Antibody mutations at the surface of an ester cyclase

The binder, an antibody Fv, covers a patch of strands, an adjoining helix and nearby loops on an ester cyclase from Mycolicibacterium fortuitum. This surface mixes polar and charged side chains with methionines and aromatic rings.

Target sequence: MPPKVVDWMSSFMRAFPDMQHRPFQILADDDQAAFLIEITGNHTGSLALSDGNVLPPTGRALKLTISEFWKFTEGKVSEYRVIYDRIEFLAQIGIDAVPAAQ

Starting design: VH: QVQLQQSGAELVRPGTSVKVSCKASGYEFTNFNMEWIKQRPGQGLEWIGVIRTEFDDQNYNEKFRVKATLTADKSSSTAYMQLSSLTSDDSAVYFCARSIYDYWGQGTLVTVSA VL: DIVMTQAAPSVPVTPGESVSISCRSSKSVLLFFGFSNLFWFLQRPGQSPQVLIYRADERASGVPDRFSGSGSGTAFTLRISRVEAEDVGVYYCMQSLDDQGTFGSGTRLEIK

Predicted starting complex, target first:
């Protein structure tokens, strides 16, 4: 796993310690899988942001559809990709995704 | 201080229903889901289901899907579990716990007796 | 359906010794690239359960460092060093993948 992916996932797990990952559509072949997934959780832990700042818990609930793409090499996940709506994510936890212009 | 206060012991007849309450205090009720767990006397723990208090939706252990109904009242910060069509197999202590299981209720003994 | 197996129903221990309690899942309980959604609980006689370990290896707040968890995927271990009398009770593992909880059968820790 790329180290930045592990760090990013760890931050989410700490921020949403009750996070649930519910696949509802799965397409797979011999060495790859694609998923549509409902993610739920409550923002009850601190969230580390990419700029080094830490967002304190907001208490807001998250319910987000994401897509994931996995590749397997020798039975292990060798590539992990996630696509999600970051603006919707931030909005659900009460964060303005558009910085103030002035 | 976080507290989950459950309703008192119940003595009920087979074929009836019972409703157990779990009142939350010391935190914002909708910030955490509520889990329900069964423990028969001298036996292990069995997960019943979860209610997501913000969305008022549930997920159940399939064994309990017909037996248990989980609800929540945001205005009173109280979660409920109703057990239907009671049999002697339903005699147990029932716990509520908020998500991540850091706080548990004290348990509610339900006894089903003819 | 994931089955959680604790093979030992009881483990005797002398105070001051260390003990390990095992838990196996019938399927991998991995979440997000190696994170295991696995809890350990202690239930003391007459009490509600208390969480000891999150995500296989993270101690809950207030839990002494003589408790440690390890393992990944399908095999997990709770280790208790320097066992004390207050550690008596039943230890349960639990998985919570896909918003479905499953407890192990429990392992009773007994002082001999």
């Amino acid at each position: 796993m790329p180290p930045k992916v592990v760090d990013w996932m760890s931050s989410f797990m700490r921020a949403f310690p009750d996070m649930q990952h519910r696949p509802f559509q799965i397409l797979a072949d011999d060495d790859q899988a694609a998923f549509l997934i409902e993610i739920t959780g409550n923002h009850t832990g601190s969230l580390a942001l990419s700029d080094g700042n830490v967002l304190p818990p907001t208490g807001r609930a998250l319910k987000l559809t994401i897509s994931e793409f996995w590749k397997f090499t020798e039975g292990k996940v060798s590539e992990y990709r996630v696509i999600y709506d970051r603006i919707e994510f931030l909005a659900q936890i009460g964060i303005d995704a558009v910085p103030a212009a002035q | 201080q976080v507290q989950l206060q459950q309703s008192g012991a119940e003595l009920v007849r087979p074929g009836t229903s019972v409703k157990v309450s779990c009142k939350a205090s010391g935190y914002e009720f909708t910030n955490f889901n509520m889990e329900w767990i069964k423990q028969r006397p001298g036996q292990g723990l069995e997960w019943i289901g979860v209610i997501r208090t913000e969305f008022d939706d549930q997920n159940y252990n399939e064994k309990f899907r017909v037996k248990a109904t989980l609800t929540a009242d945001k205005s009173s910060s109280t979660a409920y579990m109703q057990l239907s069509s009671l049999t002697s197999d339903d005699s147990a202590v029932y716990f509520c716990a908020r998500s991540i299981y850091d706080y548990w209720g004290q348990g509610t003994l339900v006894t089903v007796s003819a | 359906d994931i089955v959680m197996t604790q093979a030992a129903p009881s483990v005797p221990v002398t105070p001051g010794e260390s003990v390990s309690i095992s838990c196996r899942s019938s399927k991998s309980v991995l979440l997000f690239f190696g994170f295991s959604n696995l809890f350990w609980f202690l239930q003391r006689p007459g009490q509600s359960p208390q969480v000891l370990i999150y995500r296989a290896d993270e101690r809950a707040s207030g839990v002494p460092d003589r408790f440690s968890g390890s393992g990944s995927g399908t095999a997990f271990t709770l280790r208790i060093s320097r066992v004390e009398a207050e550690d008596v009770g039943v230890y349960y593992c639990m998985q919570s993948l896909d918003d479905q909880g499953t407890f192990g059968s429990g392992t009773r820790l007994e002082i001999k």

All structures and binding outcomes here are predictions from a modeled interface, not measurements. The prefixes H: and L: mark the binder's heavy and light chains, and unprefixed residues belong to the target. Numbering is sequential along each chain. Each trial mutates the baseline, the best design so far, which changes only when a variant improves on it.

Is the predicted effect of L:Phe33Tyr, L:Arg55Ile and L:Asp98Arg on affinity enhancing, neutral or detrimental? Strongly detrimental. In the starting design, L:Phe33 rests against Met1, Val5 and Tyr80, L:Arg55 grazes Met13 and Pro17, and L:Asp98 makes a backbone hydrogen bond to Gln20. The variant cannot be placed reliably, so the effects of adding a hydroxyl, removing a charge and reversing another stay unresolved.

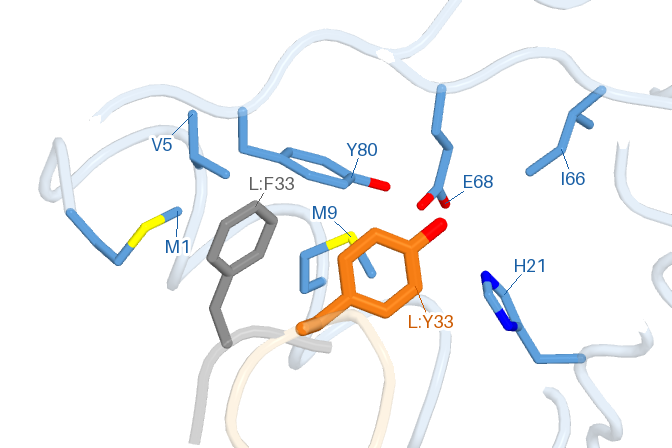
L:Phe33Tyr overlaid on the earlier pose near Met1, Val5 and Tyr80, with the old side chain gray, the new one orange and target residues blue. These views use one predicted model apiece and draw its polar contacts as dashes; a bond that most other predictions lack is treated as absent in the text.

With H:Glu54Leu and H:Asn59Gly, is the binder expected to hold the target more firmly? No, less firmly. H:Glu54 lies against Ala61, while H:Asn59 has no stable contact. The new arrangement is uncertain; exposed leucine or a backbone loosened by glycine might be responsible.

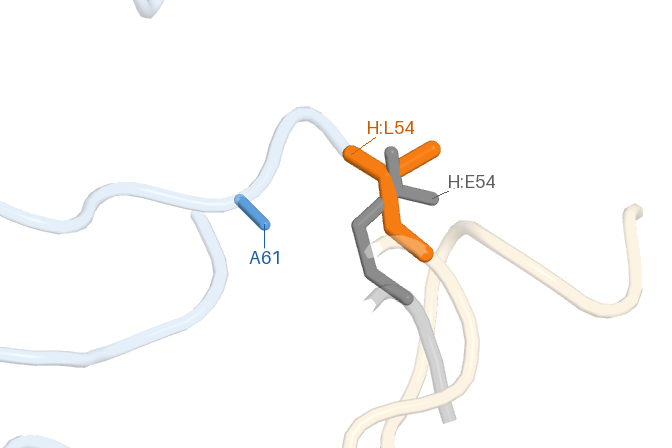
H:Glu54Leu beside Ala61.

How is predicted binding affected by H:Ile100Gln and L:Asn37Val? Negatively. H:Ile100 sits against Pro17 and Asp18, and L:Asn37 just reaches Gln20. No dependable pose emerges, but a polar amide plausibly suits the proline ring less well than isoleucine does.

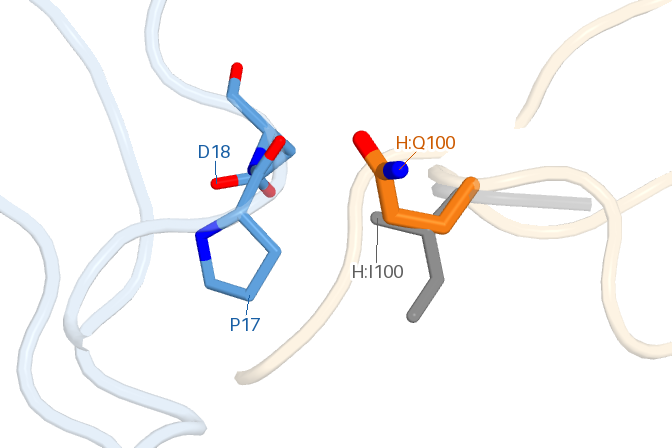
H:Ile100Gln beside Pro17 and Asp18.

Do H:Arg52Asn, L:Ser96Asn and L:Asp99His enhance, preserve or reduce computed affinity? They reduce it. H:Arg52 forms a salt bridge with Glu38 and a hydrogen bond with Thr40, while L:Ser96 and L:Asp99 hydrogen-bond to Gln20. Asparagine may be too short to replace the arginine, though the variant's contacts are unknown.

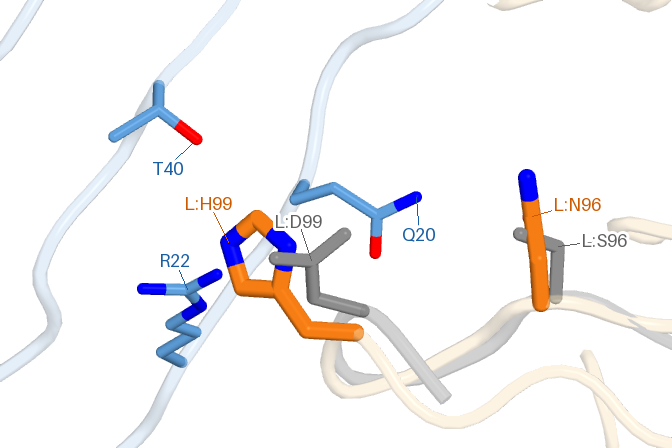
L:Asp99His and L:Ser96Asn overlaid on the earlier pose near Gln20, Arg22 and Thr40.

Would H:Asn33Gln, L:Phe32Tyr and L:Asn37His tighten the modeled grip? No, they loosen it. H:Asn33 hydrogen-bonds to Asn42, L:Phe32 leans on His21, and L:Asn37 brushes Gln20. Every replacement is larger, so crowding is possible, but the model is too uncertain to show it.

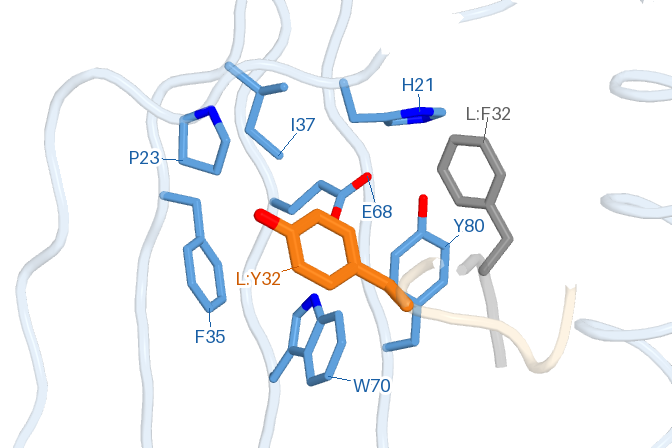
L:Phe32Tyr among His21, Pro23, Phe35 and Trp70.

How do H:Arg52Lys and L:Asp98Asn affect predicted binding? Positively, and both enter the baseline. Lysine keeps the Thr40 hydrogen bond, giving up arginine's salt bridge to Glu38 but also its close approach to the like-charged Lys63. L:Asn98 loses the backbone bond to Gln20 and only skims Gln20 through Pro23. Elsewhere, H:Phe55 gains contact with Leu62, and H:Asn33 loses its bond to Asn42. Reduced repulsion may outweigh these losses, although neither mutation is tested alone.

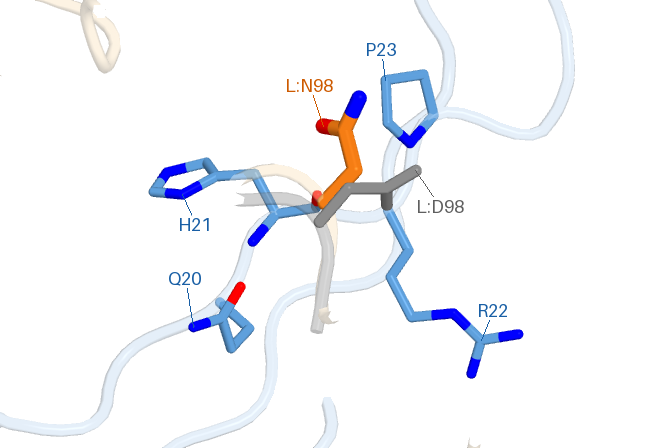
L:Asp98Asn alongside Gln20, His21, Arg22 and Pro23.

Are H:Phe55Val, L:Phe32Leu and L:Phe33Ile enhancing, neutral or detrimental for modeled affinity? Severely detrimental. H:Phe55 covers Ala61, Leu62 and Lys63, L:Phe32 lightly touches Glu68 and Tyr80, and L:Phe33 meets Met9 and Tyr80. Smaller aliphatic groups may leave gaps where these rings sit, though no trustworthy pose confirms this.

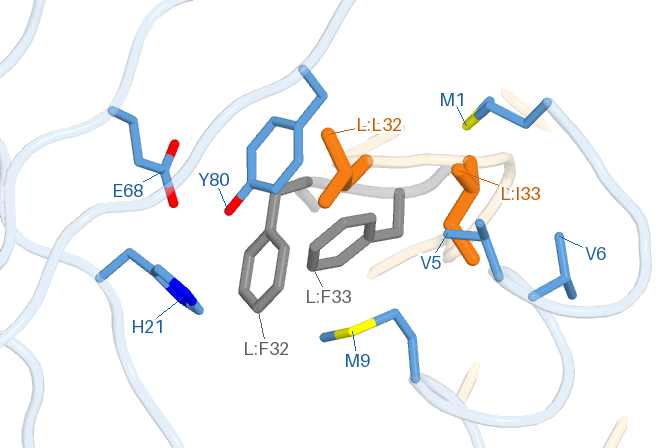
L:Phe32Leu and L:Phe33Ile overlaid on the earlier pose near Met9, Glu68 and Tyr80.

Is a firmer hold predicted with H:Phe32Tyr, L:Phe32Lys and L:Asp99Gly? No, a far weaker one. H:Phe32 rests on Thr44, L:Phe32 grazes Glu68 and Tyr80, and L:Asp99 lies against Gln20, with a backbone hydrogen bond to it. Glycine removes a side chain and lysine brings charge near aromatic residues. Either might hurt, but the variant's placement is unclear.

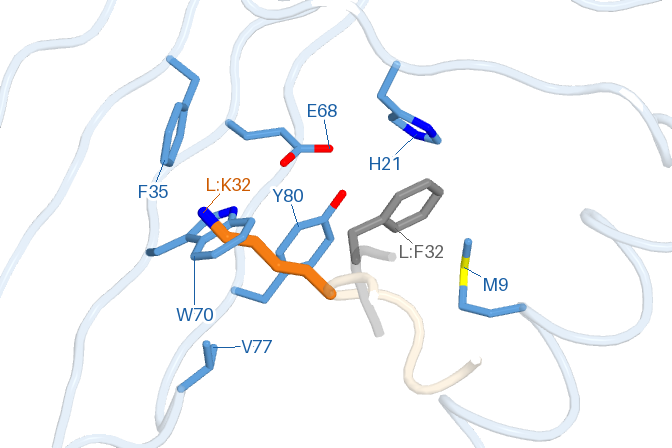
L:Phe32Lys overlaid on the earlier pose near Phe35, Glu68, Trp70 and Tyr80.

How does computed binding respond to H:Phe32His and L:Ser96Arg? Positively, and the baseline takes both. H:His32 only brushes Asn42 and Thr44, where phenylalanine sits firmly on Thr44. L:Arg96 keeps the backbone bond to Gln20 and trades serine's side-chain hydrogen bond for packing against that residue. The longer side chain may cover Gln20 better, though histidine could also contribute.

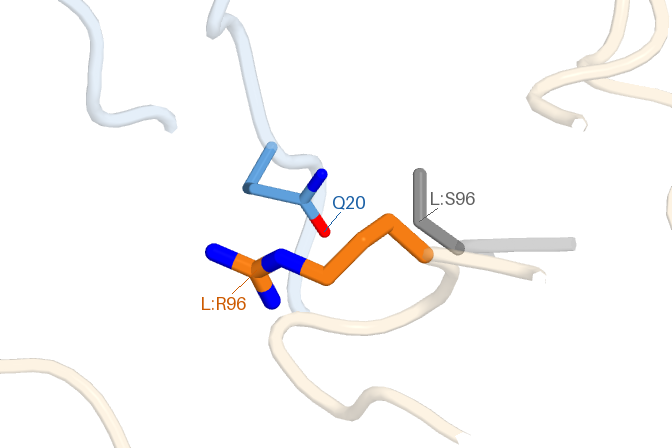
L:Ser96Arg beside Gln20.

Do H:Lys52Ala and L:Asp99Leu raise, preserve or lower predicted affinity? They lower it sharply. Alanine loses the Thr40 hydrogen bond and finds no lasting contact. Leucine retains the Gln20 contacts and adds Arg22, while L:Phe32 gains packing against Glu68. The extra packing apparently cannot repay the loss of lysine's bond, the acidic group near Arg22, or both.

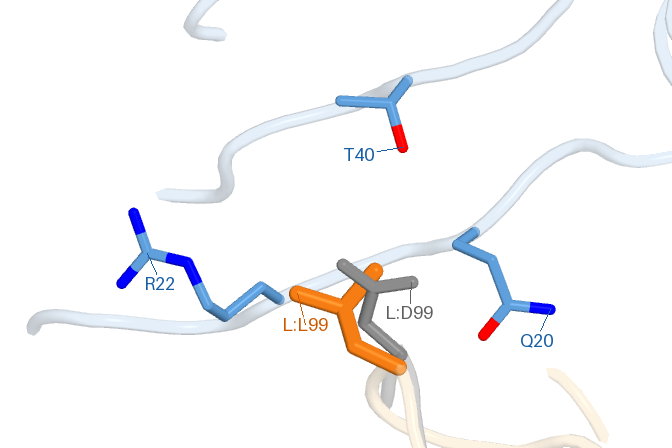
L:Asp99Leu near Gln20, Arg22 and Thr40.

Would H:Lys52Gln, L:Arg55Ser and L:Arg96Ser make the modeled binder hold on more firmly? No, much less firmly. In the baseline, H:Lys52 bonds to Thr40, L:Arg55 lies against Met13 and hydrogen-bonds to its backbone, and L:Arg96 covers Gln20. Each mutation shortens a side chain and removes a positive charge, but without a reliable structure the cause remains open.

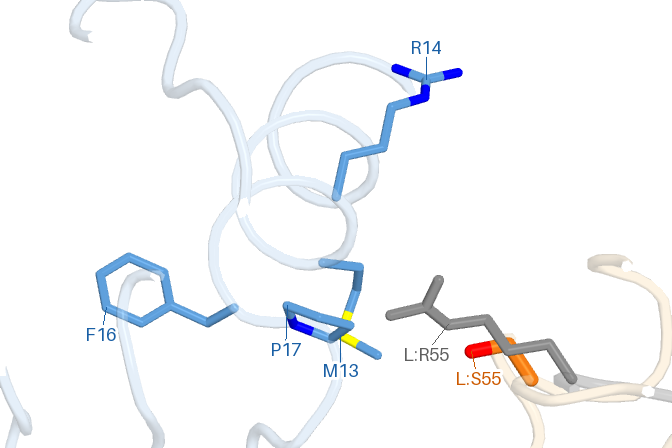
L:Arg55Ser near Met13, Arg14, Phe16 and Pro17.

How is expected binding affected by L:Phe32Asn and L:Asn37Asp? Hardly at all, so neither is kept. L:Asn32 gives up the ring's contacts with His21 and Trp70, while L:Asp37 turns a glancing contact with Gln20 into a hydrogen bond. L:Arg55 gains a bond to the Pro17 backbone, and L:Arg96 loses its backbone bond to Gln20. Gains and losses may cancel.

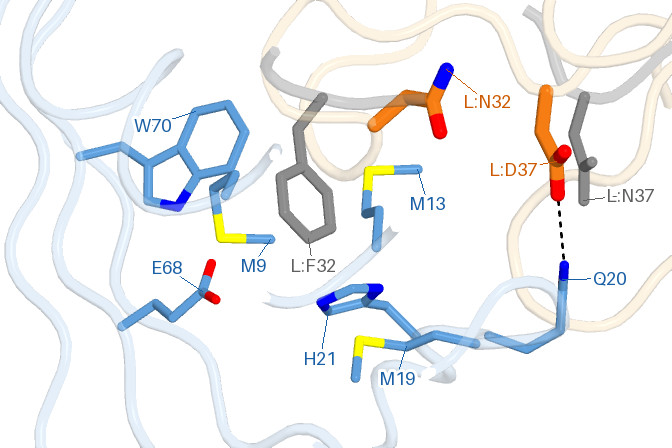
L:Phe32Asn and L:Asn37Asp near Gln20, His21 and Trp70.

Is the computed effect of L:Phe32Met and L:Leu97Arg enhancing, neutral or detrimental? Neutral, and the baseline stands. Methionine merely grazes Trp70, where phenylalanine presses against His21 and Trp70. L:Arg97, like the leucine it replaces, scarcely reaches Gln20. The ring of L:Phe32 again appears replaceable.

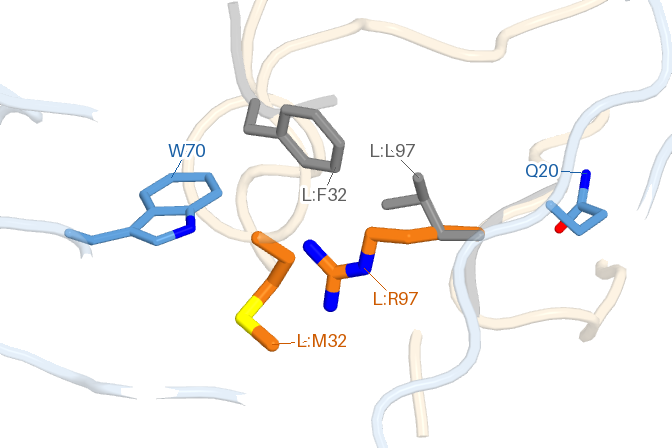
L:Phe32Met and L:Leu97Arg near Gln20 and Trp70, with the old binder overlaid on the new pose.

With H:Asn31Ile and L:Arg96Asp, is the predicted hold firmer? No, far weaker. Isoleucine keeps asparagine's contact with Gly59. L:Asp96 retains the backbone bond to Gln20 and replaces packing with a side-chain hydrogen bond, and L:Asn98 gains a backbone bond to Gln20. The added bonds do not explain the decline; losing arginine's bulk or charge might.

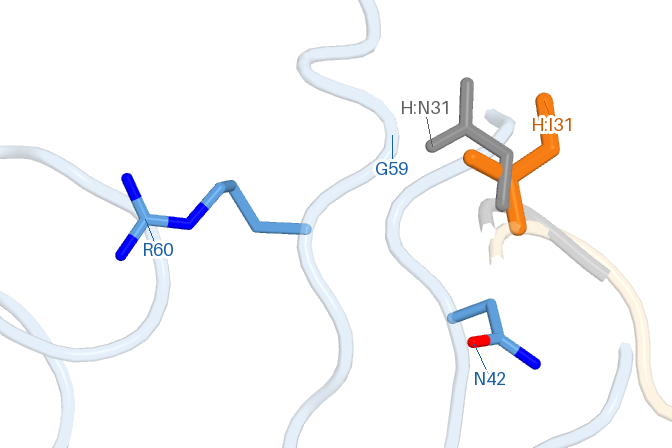
H:Asn31Ile near Asn42, Gly59 and Arg60.

How do H:Glu54Gly, H:Phe55Leu and L:Asp99Glu affect modeled binding? Positively, and all join the baseline. Glycine retains only slight contact with Ala61. Leucine keeps Ala61 and Lys63 but exchanges Leu62 for Thr40, and H:His32 settles against Thr44. L:Glu99 preserves the Gln20 contacts while reaching Arg22 and hydrogen-bonding to Thr40. Its extra methylene plausibly supplies that reach, but the credit belongs to the set.

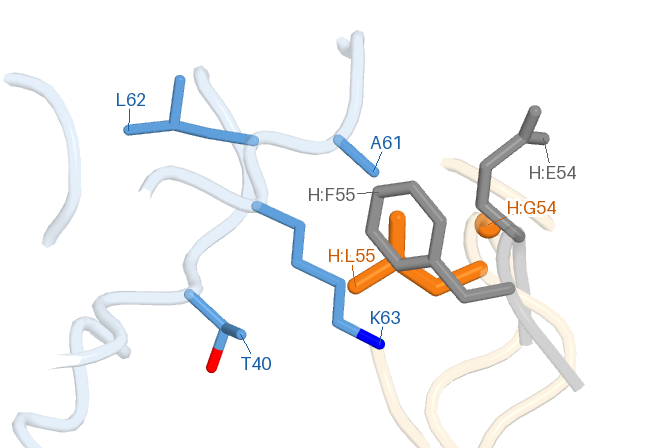
H:Phe55Leu and H:Glu54Gly near Thr40, Ala61, Leu62 and Lys63.

Do H:Leu55Phe and L:Arg96Asn enhance, preserve or reduce predicted affinity? They reduce it greatly. Phenylalanine returns from Thr40 to Leu62, and asparagine keeps only the backbone bond to Gln20. L:Glu99, though unchanged, loses its Arg22 packing and Thr40 bond, suggesting that those contacts depend on one or both mutated positions.

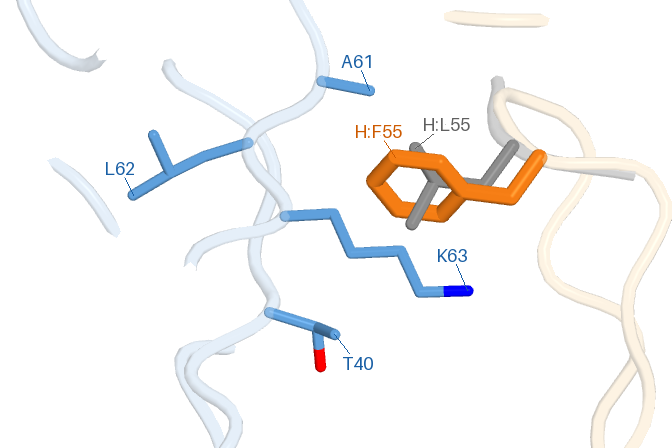
H:Leu55Phe near Thr40, Ala61, Leu62 and Lys63.

Would H:Asn31Tyr and L:Phe33Tyr give a firmer computed hold? No, about as firm as before, and neither is kept. H:Tyr31 still rests on Gly59. L:Tyr33 keeps Met1, Met9 and Tyr80 and adds packing and hydrogen bonds with His21 and Glu68. The cost of stripping water from these polar groups may offset the new bonds.

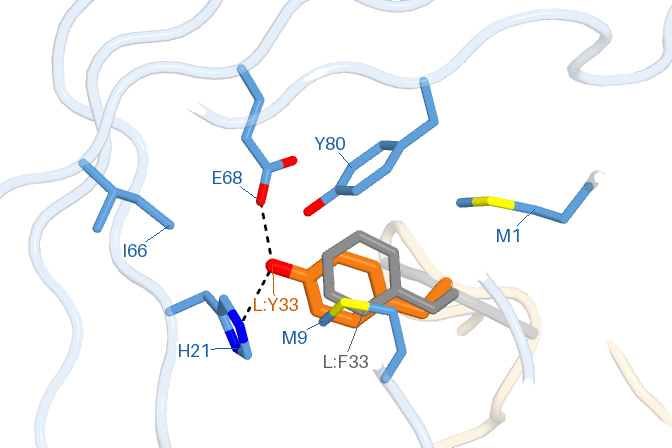
L:Phe33Tyr among Met1, Met9, His21, Glu68 and Tyr80.

The best design overall carries H:Phe32His, H:Arg52Lys, H:Glu54Gly, H:Phe55Leu, L:Ser96Arg, L:Asp98Asn and L:Asp99Glu. It is predicted to bind far better than the start, and its interface is modeled with confidence.

Final design: VH: QVQLQQSGAELVRPGTSVKVSCKASGYEFTNHNMEWIKQRPGQGLEWIGVIKTGLDDQNYNEKFRVKATLTADKSSSTAYMQLSSLTSDDSAVYFCARSIYDYWGQGTLVTVSA VL: DIVMTQAAPSVPVTPGESVSISCRSSKSVLLFFGFSNLFWFLQRPGQSPQVLIYRADERASGVPDRFSGSGSGTAFTLRISRVEAEDVGVYYCMQRLNEQGTFGSGTRLEIK

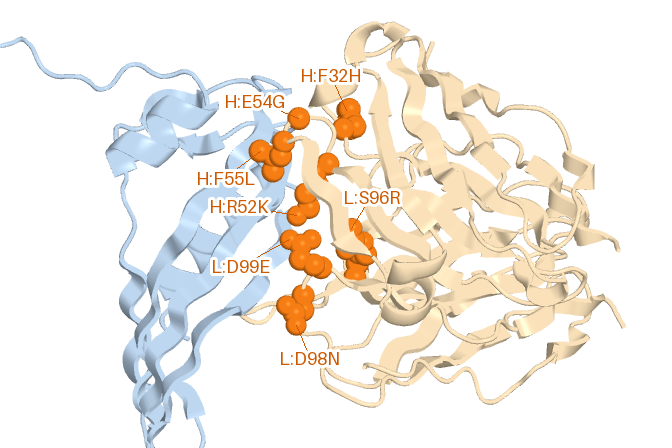
The final complex, with the target pale blue, the binder pale orange and side chains that differ from the start as orange spheres.

The predictions favor a binder that engages Gln20 and Thr40 with long side chains, although every trial combines mutations and single-position preferences are inferences. L:Arg96 covers Gln20, L:Glu99 spans Gln20, Arg22 and Thr40, and H:Lys52 bonds to Thr40 without crowding Lys63. Nearby, H:Leu55 supplies nonpolar packing and H:Asp57 pairs with Lys63, while H:His32 and H:Asn33 meet Thr44 and Asn42.

Hydrophobic groups carry much of the remaining interface: H:Ile100 at Pro17, L:Leu31 at Met13, and an aromatic ring at L:33 against Met1, Met9 and Tyr80. L:Phe32 ends up among Pro23, Phe35, Ile37, Glu68 and Trp70, though it tolerates some replacements in an earlier baseline. The predictions disfavor combinations that put shorter, uncharged residues at H:52 or L:55, replace L:Arg96, or remove the acid at L:99, and they do not reliably reward extra hydrogen bonds.